# Fitting a nanobody to an AAA family ATPase

How do you cover a greasy patch without stranding the polar groups around it? This site on an AAA family ATPase from Ignatzschineriaceae (the sequence may be a single domain) mixes leucines and valines with charged side chains and exposed backbone. All structures and binding changes here are computed, not measured.

Target: MKIAIVGPSGVGKSTIAAALGSHYAIKAYEFDAIYWDLTQDNYVKNQEEVMSHQITLILKQNEWIMEGAYDRRMMAFFEASSVIFRVKTPYSRIVFRLVKRYLLAKLTKKKPIESWKNTIELLKFSKKFEARLDHFFEENPVFLNKLVVVADAAECIETIDNLDCCGL

Starting nanobody: QVQLQESGGGLVQPGGSLRLSCAASGDVSGIFNMGWYRQSPGKQRELVATILRGGDTYHVYSVKGRFTISRENAKNAWYLQMNSLKPEDTGVYYCHAFYKGFRHSWGQGTQVTVSS

Predicted starting complex, target first:
């Protein structure tokens, strides 16, 4: 079973991927871990050869969960997947989660307090991401035939159980 | 298994309208995505419009504003309302379902011909 999960930051796709991975005993991957060189202290993109090699290794597996953004390198996972989950949460819930994160960081006085400007930029990015993802599926309509829109892990599990289950 | 049957095709003049219907039978409770595809002479089958499980609709750019996909859950049916038809819309129209078992079903096709 090969599952692709797509959606913006703040929509909970990493949490969903982890929940599915635990529930079905399937390794869950984050595309950001392929895209960024995590050995660096800042945001440095991995070399193309490194990304291509890591993508190839994962695609060779019989089962996987891949969550990530609309990057064109994600297309190989969309192509190989049995189902594509698009995580859509009401924008108000995304706003609530991001504002809550800001307030908790401020109240707990953790490492640099997130500025209100950074929270606003994340909200703007999330909205722009939805539009860019709509455009991606318009350009690549073949993926629509296995696309399922979900809000959380419980809807993913219900969907997978119905899709995988042979009714007795 | 899901079986699909199209109806509503025919011959129409440019600027005219047709309404295609797709009826699903069998284990219809497991249908996730419903769609319409078309195949023009000498070309491959292409998506026209789709409805996702949650009700979101998508129409390809060439038919936006002219074609409307809709569904009637009580009848396990979906429809393609085709307005302002053009000769380029001529082809065989297929309904499609994505459903339980990671399966895809196709209808037999219905001919749509737009000719003066």
């Amino acid at each position: 079973m090969k599952i692709a999960i797509v959606g913006p930051s703040g929509v909970g796709k990493s949490t969903i991927a982890a929940a599915l991975g635990s529930h079905y005993a399937i390794k869950a991957y984050e595309f950001d871990a392929i895209y960024w060189d995590l050995t660096q202290d800042n945001y440095v993109k991995n070399q193309e050869e490194v990304m291509s090699h890591q993508i190839t290794l994962i695609l060779k597996q019989n089962e996987w969960i891949m969550e990530g953004a609309y990057d064109r390198r994600m297309m190989a996972f969309f192509e190989a997947s049995s189902v594509i989950f698009r995580v859509k949460t009401p924008y108000s819930r995304i706003v609530f989660r991001l504002v809550k994160r800001y307030l908790l960081a401020k109240l707990t006085k953790k490492k640099p307090i997130e500025s209100w400007k950074n929270t606003i930029e994340l909200l703007k990015f999330s909205k722009k991401f939805e539009a860019r993802l709509d455009h991606f599926f318009e350009e690549n309509p073949v993926f629509l035939n296995k696309l399922v829109v979900v809000a959380d892990a419980a809807e993913c599990i219900e969907t997978i159980d119905n899709l995988d289950c042979c009714g007795l | 298994q899901v079986q699909l049957q199209e109806s509503g095709g025919g011959l129409v003049q440019p600027g005219g309208s047709l309404r295609l219907s797709c009826a699903a039978s069998g284990d219809v409770s497991g249908i996730f995505n419903m769609g319409w595809y078309r195949q023009s002479p000498g070309k491959q089958r292409e998506l026209v419009a789709t409805i996702l499980r949650g009700g979101d609709t998508y129409h390809v750019y060439s038919v936006k504003g002219r074609f409307t996909i809709s569904r009637e859950n009580a009848k396990n049916a979906w429809y393609l309302q085709m307005n302002s038809l053009k000769p380029e819309d001529t082809g065989v129209y297929y309904c499609h379902a994505f459903y339980k078992g990671f399966r895809h079903s196709w209808g037999q096709g219905t001919q749509v011909t737009v000719s003066s």

Numbering runs sequentially along each chain, without an antibody scheme. Each mutant is built on and compared with the baseline, the best design so far.

## 1. Positions 33, 56 and 103

The binder's Asn33, in CDR1, hydrogen-bonds to the target backbone at Leu144 and Leu147. Its Asp56 (CDR2) grazes target Lys88 and Val149, and Arg103 (CDR3) has no lasting contact. True or false: Asn33→Gln, Asp56→Ser and Arg103→Gln make a weaker binder.

Prediction: True, much weaker, with no reliable pose. Glutamine's extra length may misplace the amide at 33, though the mutations cannot be separated.

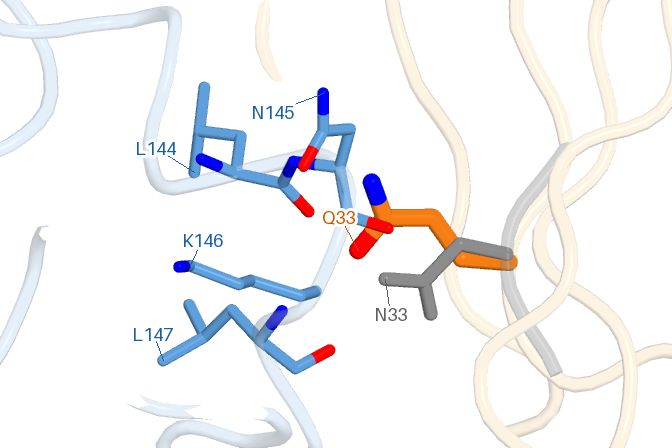
Asn33→Gln superimposed near target Leu144 to Leu147, with the old side chain gray, the new one orange and target residues blue. The close-ups each come from a single predicted structure, whose polar contacts are dashed; the text goes by what most predictions agree on, which may be fewer bonds.

## 2. Positions 32, 98 and 102

In CDR1, Phe32 rests on target Thr159, Asn162 and Leu163. In CDR3, Phe98 meets target Asn145, Lys146 and Leu163, while Phe102 covers Met1, Ser82, Val83, Leu163 and Asp164. How would you characterise the impact of Phe32→Ile, Phe98→Tyr and Phe102→Ser on the bound state?

Prediction: It is greatly destabilised, and no dependable complex emerges. One suspect is serine, too small and polar to cover that largely greasy patch.

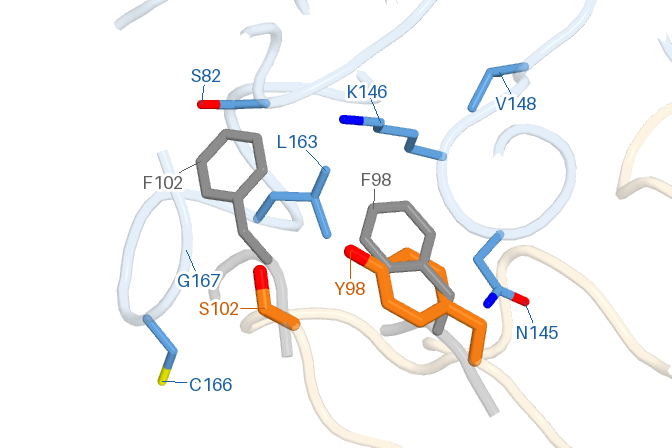
Phe102→Ser and Phe98→Tyr near target Ser82, Asn145, Lys146 and Leu163.

## 3. Positions 98 and 100

Beside Phe98 and its contacts with target Asn145, Lys146 and Leu163, the binder's Lys100 leans on target Cys166. Is Phe98→Gln with Lys100→Glu worth it?

Prediction: Probably not; binding falls sharply and the pose is uncertain. Losing the ring's nonpolar face, reversing the charge, or both could be responsible.

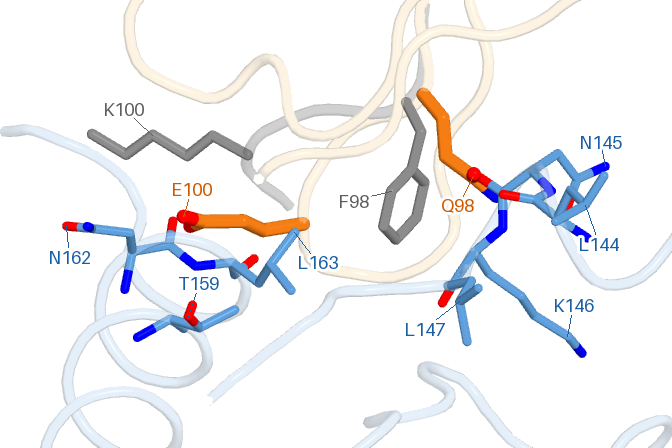
Phe98→Gln and Lys100→Glu superimposed near target Asn145, Lys146 and Leu163.

## 4. Position 32

The binder's Phe32 lies against target Thr159, Asn162 and Leu163. True or false: Phe32→Arg weakens binding.

Prediction: True, by a wide margin, leaving no trustworthy pose. Arginine probably brings a charge that is costly to bury here.

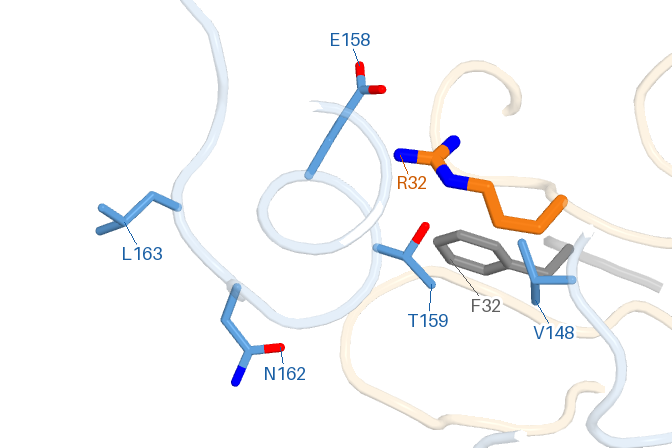
Phe32→Arg near target Glu158, Thr159, Asn162 and Leu163.

## 5. Position 32

With Phe32 still on target Thr159, Asn162 and Leu163, how does Phe32→Leu affect the bound state?

Prediction: It is stabilised, and this mutant becomes the baseline. Leu32 only brushes target Val148 and Thr159, but its neighbours shift. CDR3 leaves target Leu163, with Phe98 reaching Val83 and Phe102 reaching Ile160, and the binder's Arg53 forms a salt bridge with target Glu158. A smaller nonpolar residue seems to let the loops settle differently.

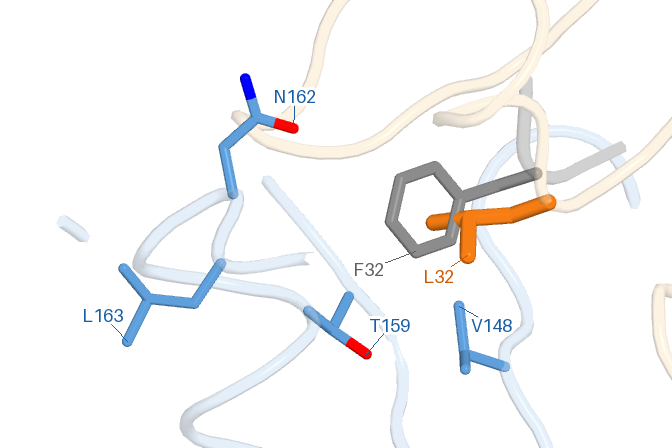
Phe32→Leu near target Val148, Thr159, Asn162 and Leu163.

## 6. Positions 96 and 101

In CDR3, His96 sits against target Asn145, and Gly101 skims Thr159 and Ile160. Are His96→Asn and Gly101→Asp worth making?

Prediction: Probably not; binding drops steeply, with no settled pose. Asparagine offers less surface than histidine, and aspartate adds bulk and charge where the loop may need glycine's flexibility.

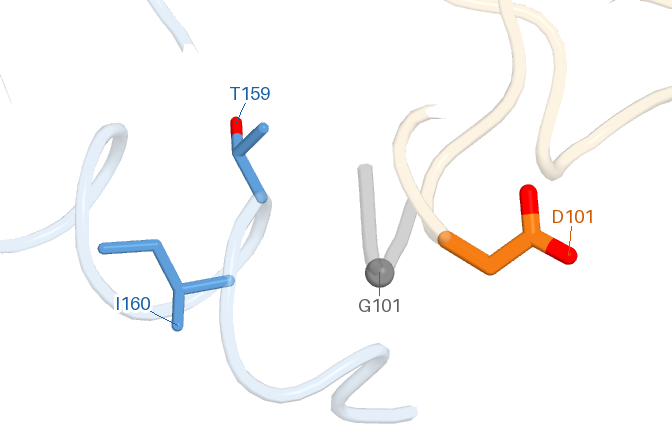
Gly101→Asp near target Thr159 and Ile160.

## 7. Positions 98, 102 and 104

The binder's Phe98 touches target Val83, Asn145 and Lys146; Phe102 covers Met1, Ser82, Val83 and Ile160; and His104 meets Asn145. True or false: Phe98→Met, Phe102→Pro and His104→Asp weaken binding.

Prediction: True, severely, and the nanobody cannot be placed reliably. Proline may distort CDR3, but three rings are replaced at once, so the cause is unresolved.

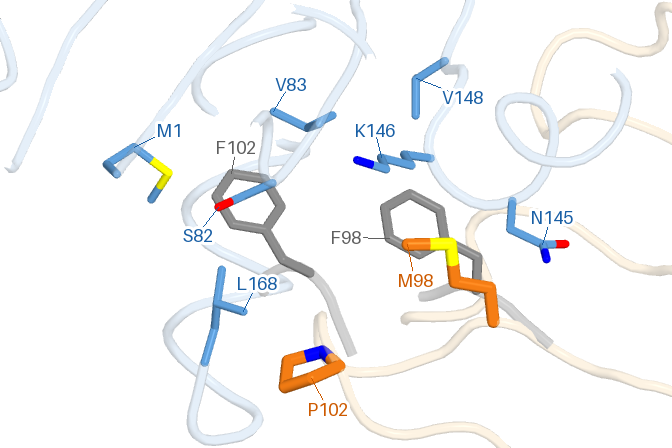
Phe98→Met and Phe102→Pro near target Met1, Val83, Asn145 and Lys146.

## 8. Position 96

The binder's His96 rests on target Asn145. What does His96→Asn alone do to the bound state?

Prediction: It is destabilised. Asn96 makes no lasting contact, and the binder's Phe98 slips off target Val83, suggesting that histidine also supports the loop. The loss is milder than in mutant 6, implicating Gly101→Asp there too.

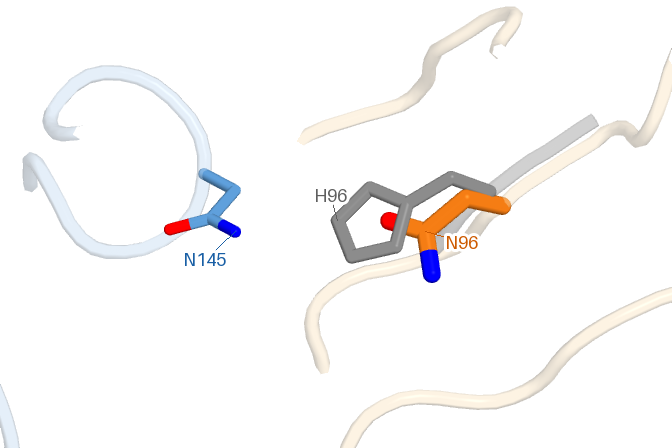
His96→Asn beside target Asn145.

## 9. Positions 29 and 52

Ser29, in CDR1, has no steady partner, and Leu52, in CDR2, grazes target Leu147 and Val149. Is Ser29→Asp with Leu52→Val worth it?

Prediction: Probably, yes. Binding improves, and both mutations enter the baseline. Asp29 stays clear of the target, while Val52 nestles against target Val149. The binder's Leu32 now sits on target Val148, and Tyr58 gains contact with Leu147 and a hydrogen bond to Arg86. The shorter side chain may allow closer seating, offsetting the binder's lost Tyr37, Thr50 and Arg53 contacts.

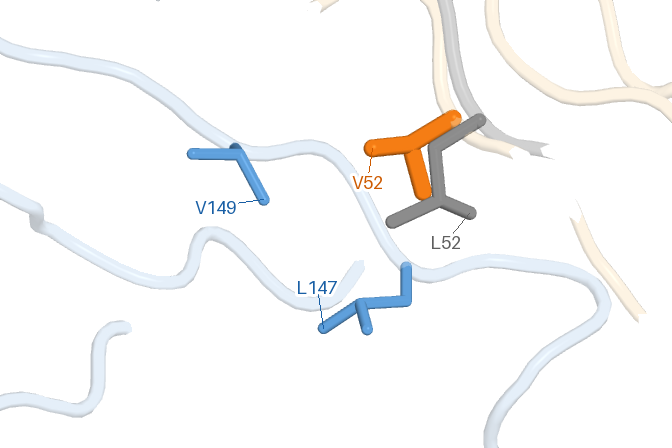
Leu52→Val near target Leu147 and Val149.

## 10. Positions 33 and 96

The binder's Asn33 bonds to the target backbone at Leu144 and Leu147, and His96 touches Asn145. True or false: Asn33→Phe with His96→Tyr weakens binding.

Prediction: True, greatly, with no credible pose. Phenylalanine cannot make the amide's hydrogen bonds, and two larger rings may crowd this stretch.

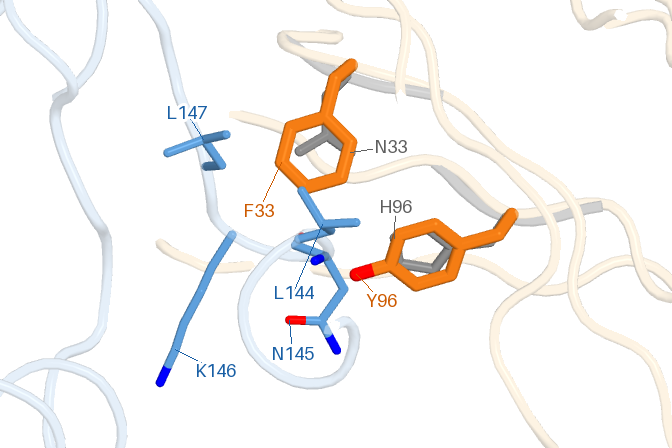
Asn33→Phe and His96→Tyr superimposed near target Leu144 to Leu147.

## 11. Positions 52, 56 and 104

The binder's Val52 contacts target Val149, Asp56 forms a salt bridge with Lys88, and His104 meets Asn145. How do Val52→Tyr, Asp56→Trp and His104→Gly affect the bound state?

Prediction: It is strongly destabilised, and the pose is undetermined. Extra bulk in CDR2, the missing negative charge and the loss of histidine's ring could each contribute.

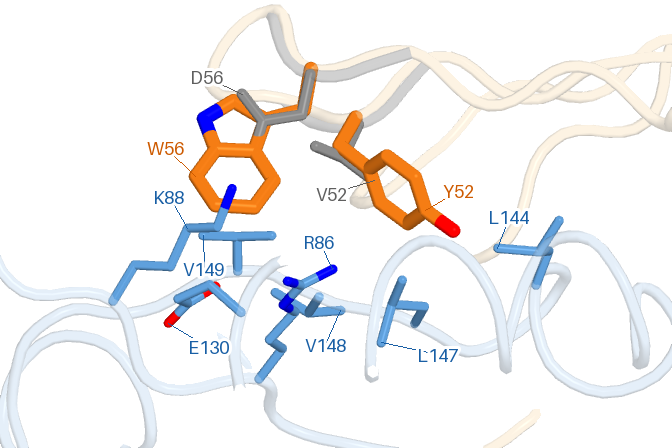
Val52→Tyr and Asp56→Trp superimposed near target Lys88, Leu147 and Val149.

## 12. Position 58

Tyr58, in CDR2, hydrogen-bonds to target Arg86 and lies against Phe137, Leu144 and Leu147. Is Tyr58→Trp worth it?

Prediction: Probably not; binding falls heavily, with no convincing pose. Tryptophan lacks the hydroxyl, and its wider ring may not fit this baseline's seating.

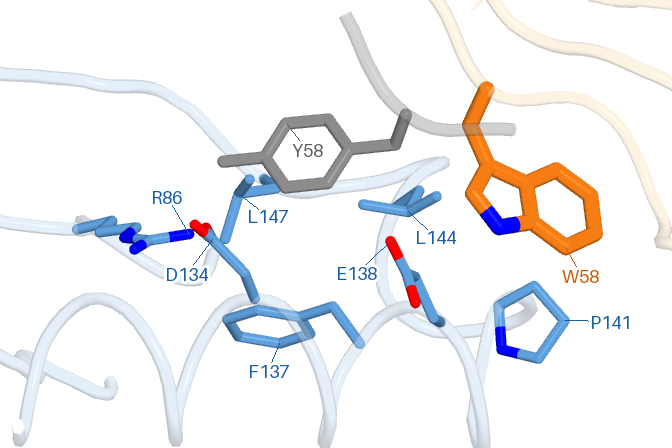
Tyr58→Trp near target Arg86, Phe137, Leu144 and Leu147.

## 13. Position 52

The binder's Val52 sits on target Val149. True or false: reverting it, Val52→Leu, weakens binding.

Prediction: True. Leu52 only skims target Leu144, Leu147 and Val149. The binder's Thr50 regains target Leu144, but Leu32 loses Val148, and Tyr58 loses Phe137 and Leu147. Valine apparently suits this arrangement, supporting its role in mutant 9.

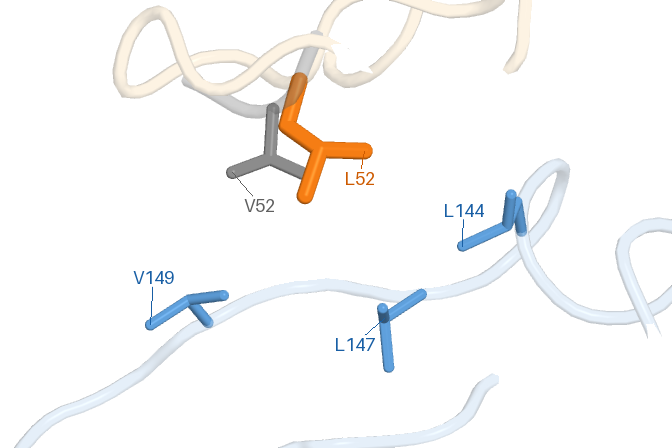
Val52→Leu near target Leu144, Leu147 and Val149.

## 14. Position 59

His59, in CDR2, lightly touches target Glu138. How would you characterise the impact of His59→Glu on the bound state?

Prediction: It is destabilised. Glu59 touches Glu138 just as lightly, so the contacts do not explain the loss, though repulsion between the carboxylates is plausible.

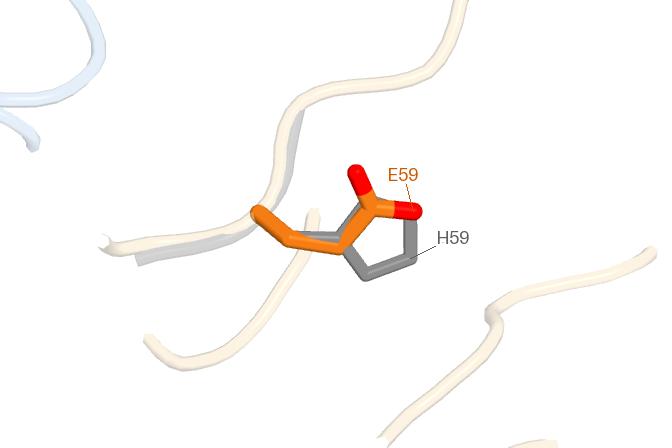
His59→Glu, with no target residue close enough to draw.

## 15. Positions 52, 58 and 102

The binder's Val52 touches target Val149; Tyr58 engages Arg86, Phe137, Leu144 and Leu147; and Phe102 covers Met1, Ser82, Val83 and Ile160. Are Val52→Leu, Tyr58→Trp and Phe102→Leu worth making together?

Prediction: Probably, yes. Binding strengthens, and all three enter the baseline. Trp58 lies along target Glu138, Pro141 and Leu144 and hydrogen-bonds to the Glu138 backbone. Leu52 grazes target Leu144 and Leu147, and Leu102 keeps Met1, Val83 and Ile160.

The binder's Tyr37 and Thr50 engage target Asn145 and Leu144, and Lys100 pairs with Glu158, while Leu32's packing and Asp56's salt bridge are lost. Two of these mutations are unfavourable singly, so the gain may reflect a joint reseating. Phe102→Leu is never tested alone.

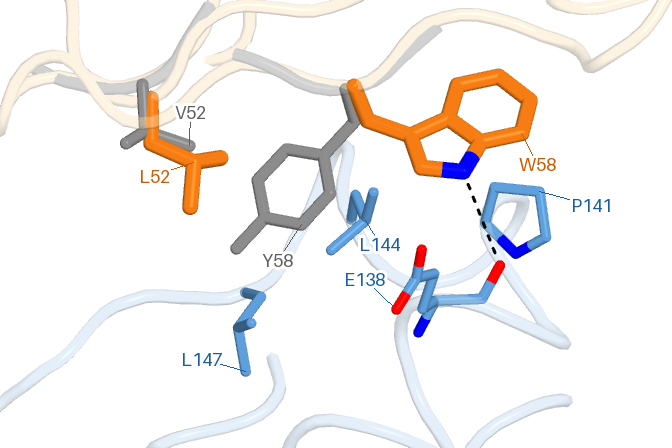
Tyr58→Trp and Val52→Leu superimposed near target Glu138, Pro141, Leu144 and Leu147.

## The resulting design

Mutant 15 is the best overall, with a confidently modelled interface and much stronger predicted binding than the start. It carries Ser29→Asp, Phe32→Leu, Tyr58→Trp and Phe102→Leu, with position 52 back at leucine.

Final nanobody: QVQLQESGGGLVQPGGSLRLSCAASGDVDGILNMGWYRQSPGKQRELVATILRGGDTWHVYSVKGRFTISRENAKNAWYLQMNSLKPEDTGVYYCHAFYKGLRHSWGQGTQVTVSS

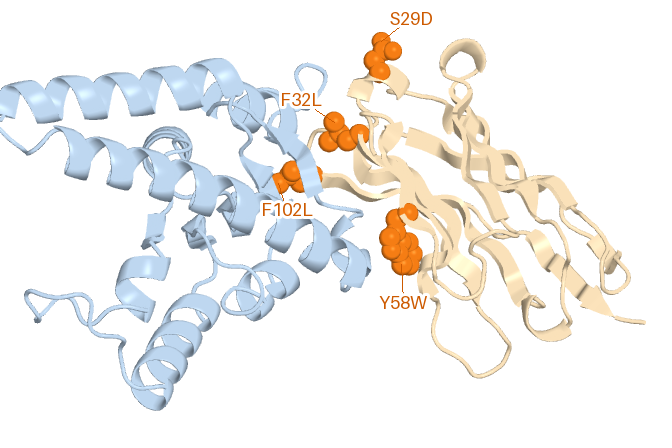
The whole final complex, with the target pale blue, the binder pale orange and side chains that differ from the start as orange spheres.

## What does this target want?

The predictions favor a binder centred on target Leu144 to Leu147. A short amide at binder position 33 bonds to that backbone, while Tyr37 offers target Asn145 a hydrogen bond and His96 offers it a ring to rest on. The aromatic Phe98 spans target Val83, Asn145, Lys146 and Val148.

On one flank, the binder's Leu47, Thr50 and Trp58 cover target Pro141 and Leu144. On the other, a nonpolar residue at 102 covers target Met1, Val83 and Ile160, and Gly101 bonds backbone to backbone with Thr159. The binder's Lys64 and Lys100 supply positive charge to target Glu138 and Glu158.

Leucine is favored at 32. Positions 52 and 58 depend on context: valine suits Tyr58, whereas tryptophan is favored only alongside Leu52 and Leu102. The predictions argue against arginine at 32, glutamate at 59 and asparagine at 96. On less direct evidence from combined mutations, they also discourage enlarging Asn33, replacing Phe98 or putting acidic residues into CDR3.